Recognition of a GCN5-Related N-Acetyltransferase by a Helical Minibinder

The target is a GCN5-related N-acetyltransferase from Alphaproteobacteria, a member of a large family that transfers acetyl groups from acetyl-coenzyme A to a variety of acceptors. The sequence shown may be one domain of a longer protein.

Target sequence: MPRKHCRIEAASVGDAERLADIRVEAMRPSLEAVGRFDPVRARERFLGSFVAAETRIIKVEEGIAGFFVVRRRSDHFYLDHLHVSPAFQGQGLGRLVVEDLKVEAVSAGLPIRLMALNVSPANAFYLSCGFRFVSQDALDTIYIWAPGA

The site has two characters. On one side, target helices and a neighbouring loop present the basic residues Arg36, Arg41 and Arg45 beside the nonpolar Met27 and Leu31. On the other, strands and loops offer Leu117, Val119, Pro121, Ala138 and Leu139, with the acidic Asp140 close by.

The binder is a minibinder of 74 residues that meets this surface with two helices. In the starting design, helix 1 sets Asp21, Glu24 and Asp25 against the target's arginines, pairs Lys26 with Asp140, and lays Leu30 and Phe33 on Leu117. Helix 2 contributes Trp45, near Val119 and Pro121, and Phe52, near Leu139.

Starting binder sequence: NSKYEGLTGEEILRVDQEEIDMLEDKAAELALFVWMAKKEGDEEWEKASAEFLATALADLERAIARYEAHKAAQ

Backbone model:
Amino acid sequence: MPRKHCRIEAASVGDAERLADIRVEAMRPSLEAVGRFDPVRARERFLGSFVAAETRIIKVEEGIAGFFVVRRRSDHFYLDHLHVSPAFQGQGLGRLVVEDLKVEAVSAGLPIRLMALNVSPANAFYLSCGFRFVSQDALDTIYIWAPGA
Amino acid sequence: NSKYEGLTGEEILRVDQEEIDMLEDKAAELALFVWMAKKEGDEEWEKASAEFLATALADLERAIARYEAHKAAQ
């Protein structure tokens, strides 16, 4: 089963360049479509904000299938930038990430918070994972998942 | 205002740059949704995505103007 071979690993500083490449190529179709693709700038922004300790890599066998950022705050975990590359989409990797983080959240006694753009397919996905609505602003909907909920 | 209390000029510019970066990321994702909705023929999703894209781009222009104003005051 594909999910049995999936692993989540902490990123190292040496992963920064490869993850930047993945991020820039993921942005290319959308940014070219609106005439805003600048691969040098996009790469510099990713590298400038990269924090290995908060970045986790989704691996399938020997390949990188995606990555995400988990930030621990005093009163919650914040899940950010969940990215699954197109070649691995539709295999339940997003749900695997969420379930792995829920185990960590239960252990810490902390909820998980996240934000999805209002028109994103991610809204339906996170609701299906048991997240609940918190609030909505002009661009984003905020969700929370709490242990025992 | 309050997010700038006690900050140095350099720290103010960093706060402004972080907002710009966030808004650019949101605009990029909204542009993807417009593109995907067009490819799938989903007119409701395309219209909604385009409206949010316009909002994000307007917010981005304001954030850039704020950064430039603070930079000029340095």

The structures are computed models, and the outcomes are forecasts of interface quality; no experiment supports either. Each variant is compared with the parent sequence, the best design up to that point.

1. The first variant carries two substitutions, Glu29Arg in helix 1 and Trp45Tyr in helix 2. Predicted binding is weaker, and the parent sequence is kept. In the parent, Glu29 lies against the target's Leu117, while the Trp45 side chain hydrogen-bonds to the backbone of Val119 and packs on Pro121. The model finds no dependable placement for the variant, so its new contacts cannot be read. Tyrosine is aromatic but smaller than tryptophan, and arginine reverses the charge at 29; the pair does not show which change matters.

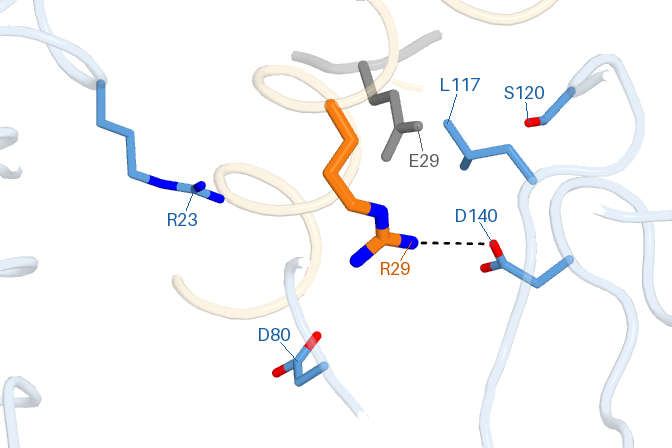
Close-up of Glu29Arg with target residues Arg23, Asp80, Leu117, Ser120 and Asp140; the old side chain is gray, the new one orange and the target's residues blue. These views use one predicted model apiece and draw its polar contacts as dashes; the text counts only contacts that most of the models share.

2. Glu29Val is combined here with Thr55Asn in helix 2. The modelled interface deteriorates, leaving the parent sequence in place. Glu29 packs on Leu117 and Thr55 on Leu139, both nonpolar target residues. Valine might seem a natural partner for Leu117, yet the predicted complex is too uncertain to show whether it makes that contact. Asparagine is more polar than threonine, which may suit Leu139 less well, but the two effects cannot be separated.

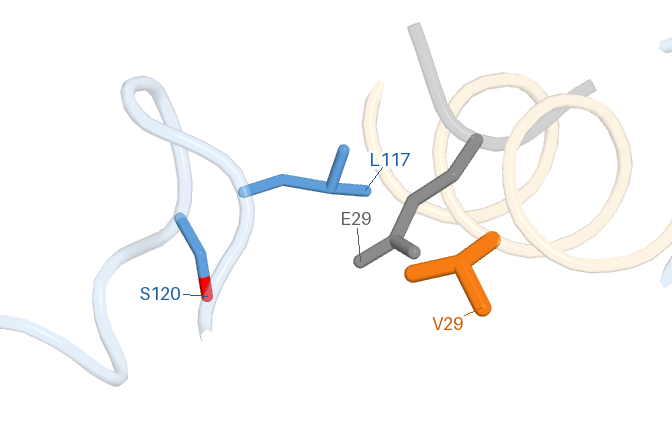
Close-up of Glu29Val with target residues Leu117 and Ser120.

3. Phe52Asn is a single substitution in the middle of helix 2. Predicted affinity is higher, and the variant becomes the new parent sequence. Phe52 packs on the target's Asn118, Val119, Ala138 and Leu139; Asn52 keeps only the contact with Leu139. A backbone hydrogen bond from the binder's Ala28 to the target's Ser30 also disappears. The contacts therefore do not explain the gain: a large aromatic gives way to a smaller polar residue that touches less, and the prediction still favors it.

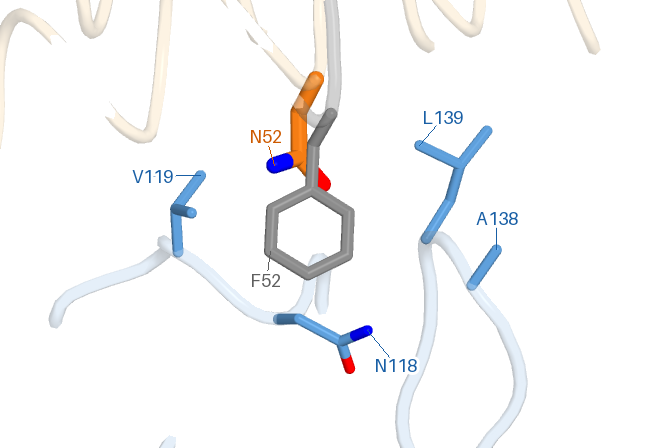
Close-up of Phe52Asn with target residues Asn118, Val119, Ala138 and Leu139.

4. Leu30Asp alters helix 1. Predicted binding is much weaker, so the Asn52 parent stands. Leu30 packs on the target's Leu117, one nonpolar side chain against another. Aspartate puts a negative charge there, and the model no longer gives a trustworthy pose. The likely reason is the poor match between a charged group and a greasy surface.

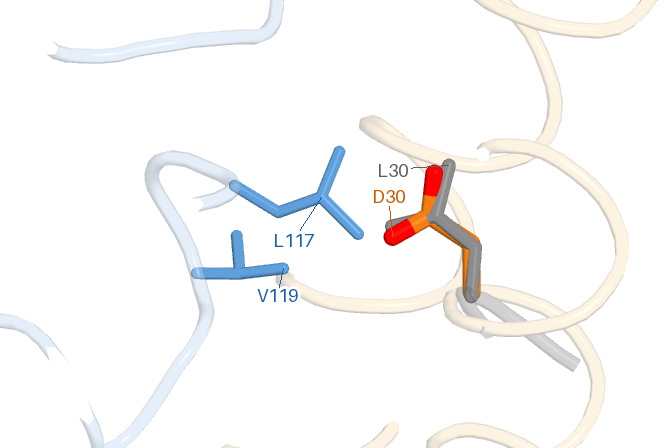
Close-up of Leu30Asp, laid onto the parent's pose, with target residues Leu117 and Val119.

5. Leu30Ala tests the same position without adding charge. The modelled interface again deteriorates badly, and the parent sequence is unchanged. Alanine is nonpolar, like leucine, but much smaller, so it has less surface to offer Leu117. No reliable arrangement emerges from the model. Taken with the aspartate variant, this suggests that position 30 needs bulk as well as nonpolar character.

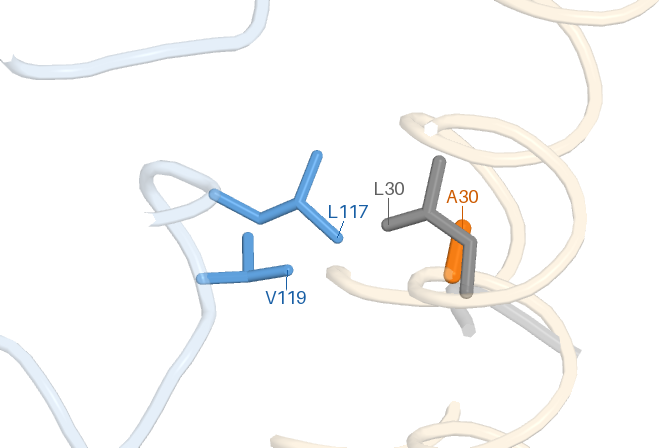
Close-up of Leu30Ala, laid onto the parent's pose, with target residues Leu117 and Val119.

6. Ser49Thr adds a single methyl group in helix 2. Predicted affinity is much lower, and the parent sequence is retained. Ser49 makes only a marginal contact with the target's Val119, so there is little interaction to lose. The variant's own position is unresolved. One possible inference is that the extra bulk is poorly tolerated, though the contacts do not establish it.

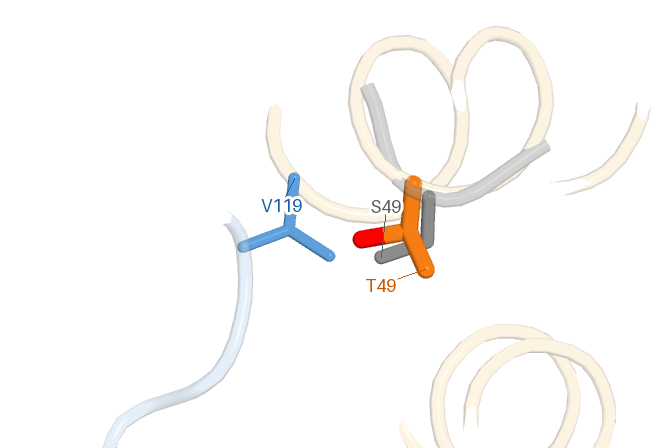
Close-up of Ser49Thr, laid onto the parent's pose, with target residue Val119.

7. Ser49Asp places a charged residue at that same position. Predicted binding is far weaker, and the parent sequence carries on. Aspartate is both larger than serine and negatively charged, neither of which obviously suits a place beside the nonpolar Val119. Once more the complex is not confidently modelled. The threonine and aspartate results agree that the small serine is preferred, despite its slight contact.

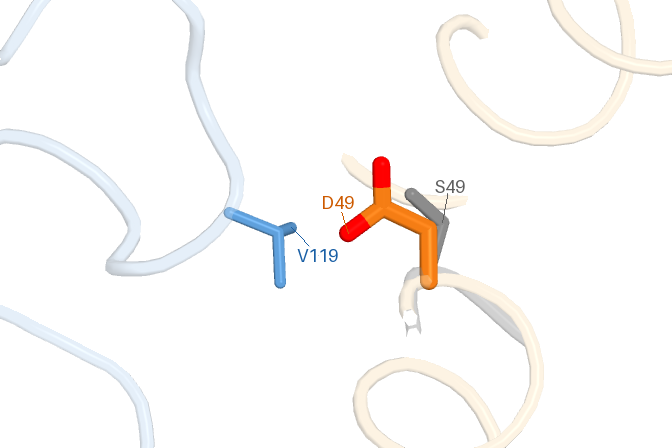
Close-up of Ser49Asp, laid onto the parent's pose, with target residue Val119.

8. Trp45Ile replaces the large aromatic of helix 2 with a branched aliphatic. The modelled interface deteriorates severely; the parent sequence holds. Trp45 both packs on Pro121 and gives a side-chain hydrogen bond to the backbone of Val119. Isoleucine is nonpolar but cannot form a side-chain hydrogen bond, and it is smaller. Those losses plausibly account for the result, although the variant's contacts cannot be assigned.

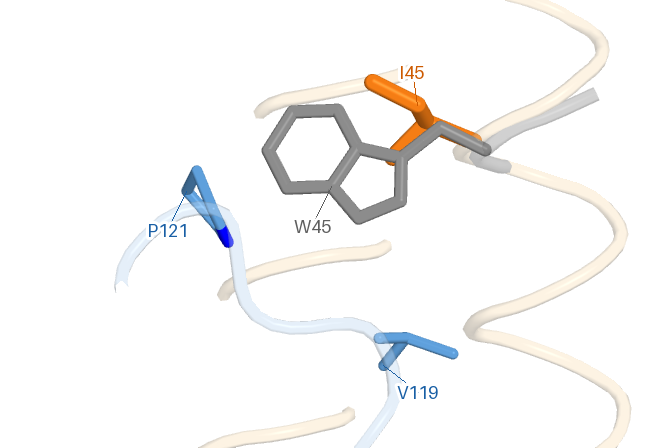
Close-up of Trp45Ile, laid onto the parent's pose, with target residues Val119 and Pro121.

9. Glu24Val in helix 1 is paired with Leu57Pro in helix 2. Predicted affinity is much lower, and the parent sequence is kept. Glu24 packs on and forms salt bridges with the target's Arg41 and Arg45; Leu57 packs on Arg36. Valine cannot supply the negative charge, while proline tends to disrupt a helix. Either could be damaging, but the pair cannot apportion the harm, and the resulting pose is unclear.

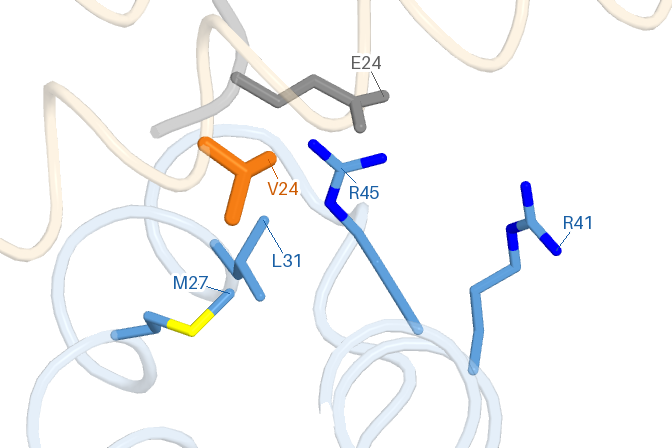
Close-up of Glu24Val with target residues Met27, Leu31, Arg41 and Arg45.

10. Two neighbours in helix 1 change together, Asp25Gly and Lys26Gly. Predicted binding is weaker, and the parent sequence remains. Asp25 forms salt bridges with the target's Arg23 and Arg45, whereas Lys26 packs on Leu117 and pairs with Asp140. Glycine has no side chain with which to replace any of this, and it also loosens helices. The outcome fits a loss of charge pairing, but does not say which residue matters more.

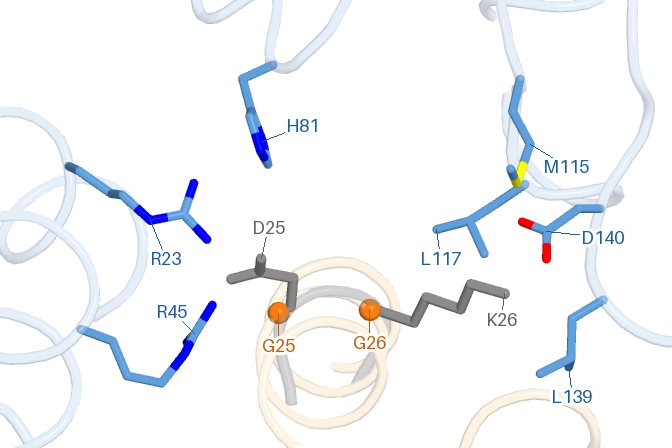
Close-up of Lys26Gly and Asp25Gly, laid onto the parent's pose, with target residues Arg23, Arg45, His81, Met115, Leu117, Leu139 and Asp140.

11. Glu24Tyr introduces an aromatic residue in helix 1. The modelled interface deteriorates, and the parent sequence is not replaced. Glu24 faces the target's Arg41 and Arg45, which its negative charge complements. Tyrosine is larger and normally neutral, so those salt bridges cannot be kept. That is a reasonable explanation, but an incomplete one, since the model leaves the new side chain's partners undecided.

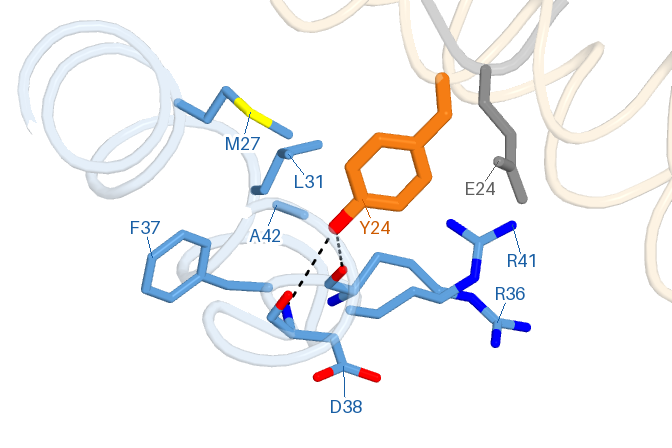
Close-up of Glu24Tyr with target residues Met27, Leu31, Arg36, Phe37, Asp38, Arg41 and Ala42.

12. Lys26Arg exchanges one basic residue for another. Predicted affinity is lower, and the parent sequence continues. Lys26 combines packing on Leu117 with a salt bridge to Asp140. Arginine keeps the positive charge but has a bulkier end group, so charge alone does not seem to satisfy this position. With no settled pose for the variant, the contacts cannot say what goes wrong.

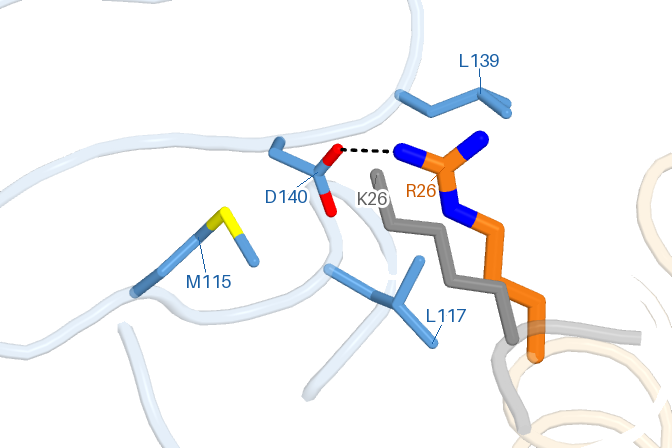
Close-up of Lys26Arg with target residues Met115, Leu117, Leu139 and Asp140.

13. Glu29Pro and Leu32Glu are made together in helix 1. Predicted binding is far weaker, and the parent sequence stays as it is. Glu29 packs on Leu117, while Leu32 only grazes the target's Ala26. Proline in a helix is likely to disturb the backbone, and glutamate swaps a nonpolar side chain for a charged one. The result belongs to the pair, and the complex cannot be placed with confidence.

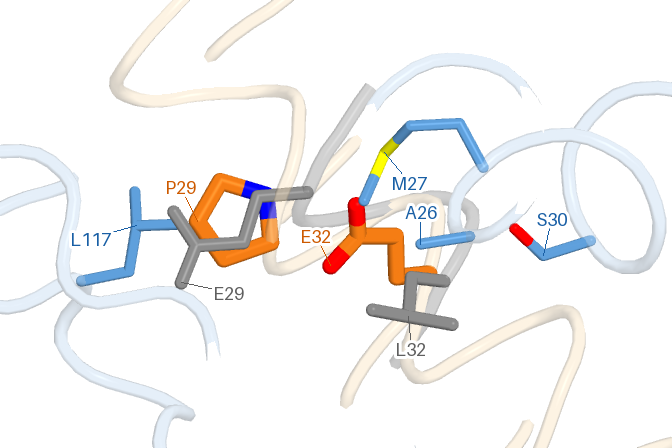
Close-up of Leu32Glu and Glu29Pro, laid onto the parent's pose, with target residues Ala26, Met27, Ser30 and Leu117.

14. Glu24Gln in helix 1 joins Asp59Phe in helix 2. The modelled interface improves, and this variant is the new parent sequence. Gln24 gives up the salt bridges to Arg41 and Arg45 and makes only a faint contact with Leu31. Phe59 instead packs on Ala138 and Leu139, where Asp59 had scarcely any contact. Elsewhere, Gln17 reaches Arg41, Asn52 touches Val119 and Ala56 packs on Leu139, while Asp21 loses a backbone hydrogen bond to Arg45. An aromatic suits this nonpolar patch better than a charge, which may help, but the substitutions are not tested separately.

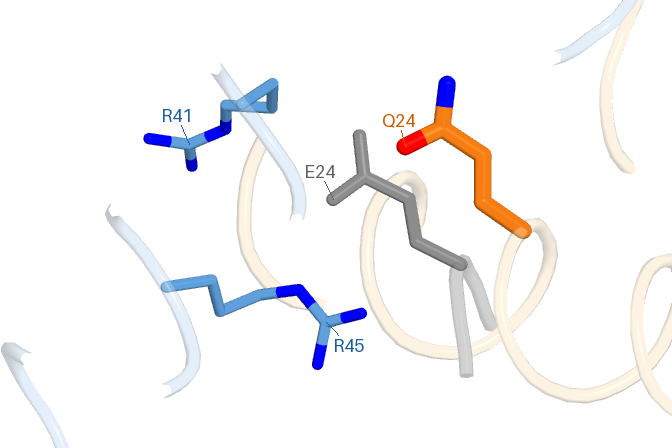
Close-up of Glu24Gln with target residues Arg41 and Arg45.

15. Glu29Thr returns to the helix 1 position beside Leu117. Predicted affinity is much lower, and the parent sequence is carried on. Thr29 still packs on Leu117, and Lys26 gains packing against Asp140, but the binder shifts in its pose. Threonine is shorter than glutamate and uncharged. The listed contacts do not account for so large a loss; they show only that keeping the touch on Leu117 is not enough.

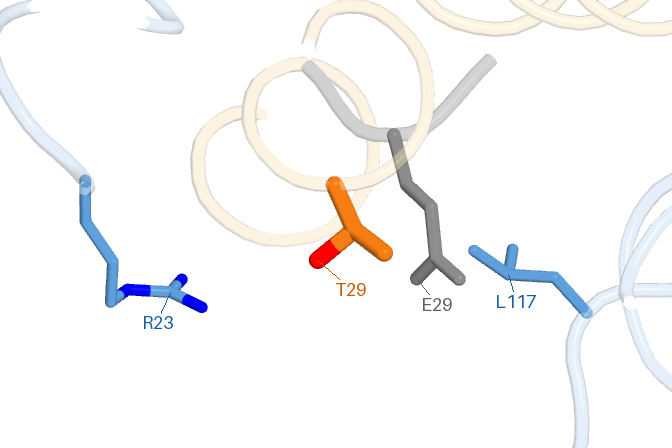
Close-up of Glu29Thr with target residues Arg23 and Leu117.

16. Trp45Leu tries another aliphatic residue in helix 2. Predicted binding is weaker, so the parent sequence persists. Leu45 packs on Val119, but the hydrogen bond to that residue's backbone and the packing on Pro121 are both gone. Leucine is nonpolar yet lacks the aromatic ring and the hydrogen-bonding group of tryptophan, a probable reason for the decline.

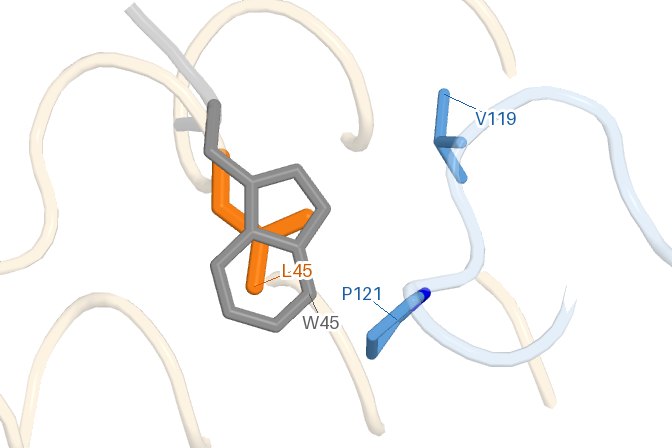
Close-up of Trp45Leu with target residues Val119 and Pro121.

17. Ala28Asp puts an acidic residue in helix 1. The modelled interface improves greatly, and the variant becomes the parent sequence. Ala28 packs on the target's Met27 and Leu31; Asp28 keeps both contacts and adds salt bridges to Arg36 and Arg41. Glu18 now pairs with Arg45, and Gln24 hydrogen-bonds to and packs on Arg41. In exchange, Gln17 leaves Arg41, and the salt bridges from Asp21 to Arg41 and from Asp25 to Arg23 are lost. The likeliest source of the gain is negative charge placed among the target's arginines.

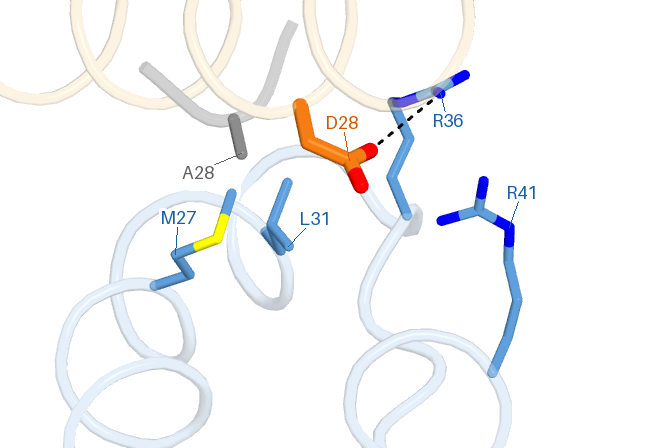
Close-up of Ala28Asp with target residues Met27, Leu31, Arg36 and Arg41.

18. Asp28Glu keeps the charge and lengthens the side chain. Predicted affinity is far lower, and the parent sequence with Asp28 is retained. Glu28 still packs on Met27 and Leu31, adds Ala42, and holds the salt bridge to Arg41 but not the one to Arg36. Around it, the Glu18 pairing with Arg45, the Gln24 hydrogen bond to Arg41 and the Lys26 packing on Leu117 disappear. Asp21 pairs with Arg41, Gln24 hydrogen-bonds to the backbone of Arg36, and Ala31 packs on Met27. The extra length apparently fits this network less well.

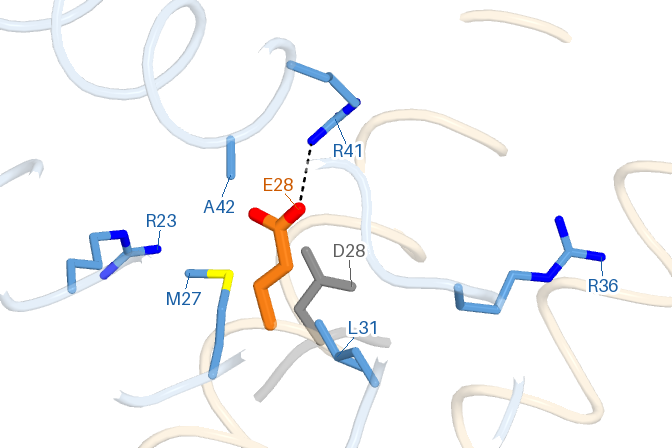
Close-up of Asp28Glu with target residues Arg23, Met27, Leu31, Arg36, Arg41 and Ala42.

The best design overall is the Ala28Asp variant. It differs from the starting design by Glu24Gln, Ala28Asp, Phe52Asn and Asp59Phe, and its predicted binding is far stronger, with a confidently modelled interface.

Final binder sequence: NSKYEGLTGEEILRVDQEEIDMLQDKADELALFVWMAKKEGDEEWEKASAENLATALAFLERAIARYEAHKAAQ

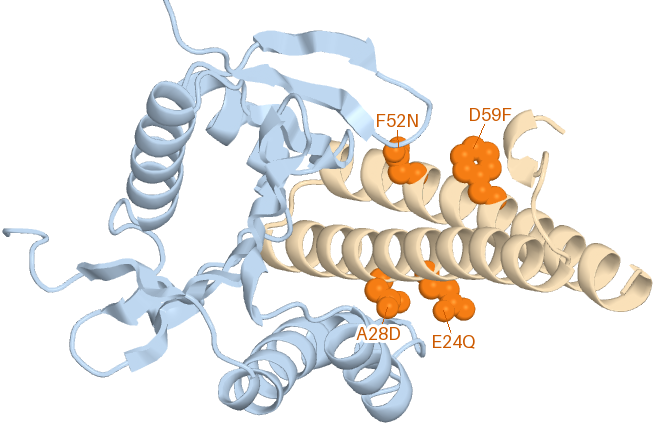
The whole final complex, with the target in pale blue, the binder in pale orange and the side chains that differ from the start as orange spheres.

What this target wants from a binder, as far as the predictions show, is acidity on one side and well-shaped nonpolar contact on the other. Against Arg36, Arg41 and Arg45, they favor aspartate at binder position 28, supported by Glu18, Asp21 and Asp25. Length matters as well as charge, since glutamate at 28 fares far worse. Position 24 is subtler: tyrosine is disfavored, and valine fails alongside another change, but glutamine appears in a better design, where its own share of the gain is unknown.

Along Leu117, the predictions favor a full-sized leucine at position 30, with neither charge nor a cut to alanine. Lysine is preferred at 26, where it also meets Asp140, and even arginine is a poorer substitute. Glutamate at 29 is best left alone: threonine alone is harmful, and arginine, valine and proline all occur in weaker pairs.

In helix 2, tryptophan at 45 serves Val119 and Pro121 through both hydrogen bonding and packing, which isoleucine and leucine do not match. Serine at 49 should stay small. Asparagine at 52 is favored over phenylalanine for reasons the contacts leave open, while phenylalanine at 59 gives Ala138 and Leu139 an aromatic partner, though its benefit is not isolated from that of Gln24. What to avoid is charge against Leu117, lost bulk at 30 or 45, added bulk at 49, and, more tentatively, proline or glycine within the contacting helices.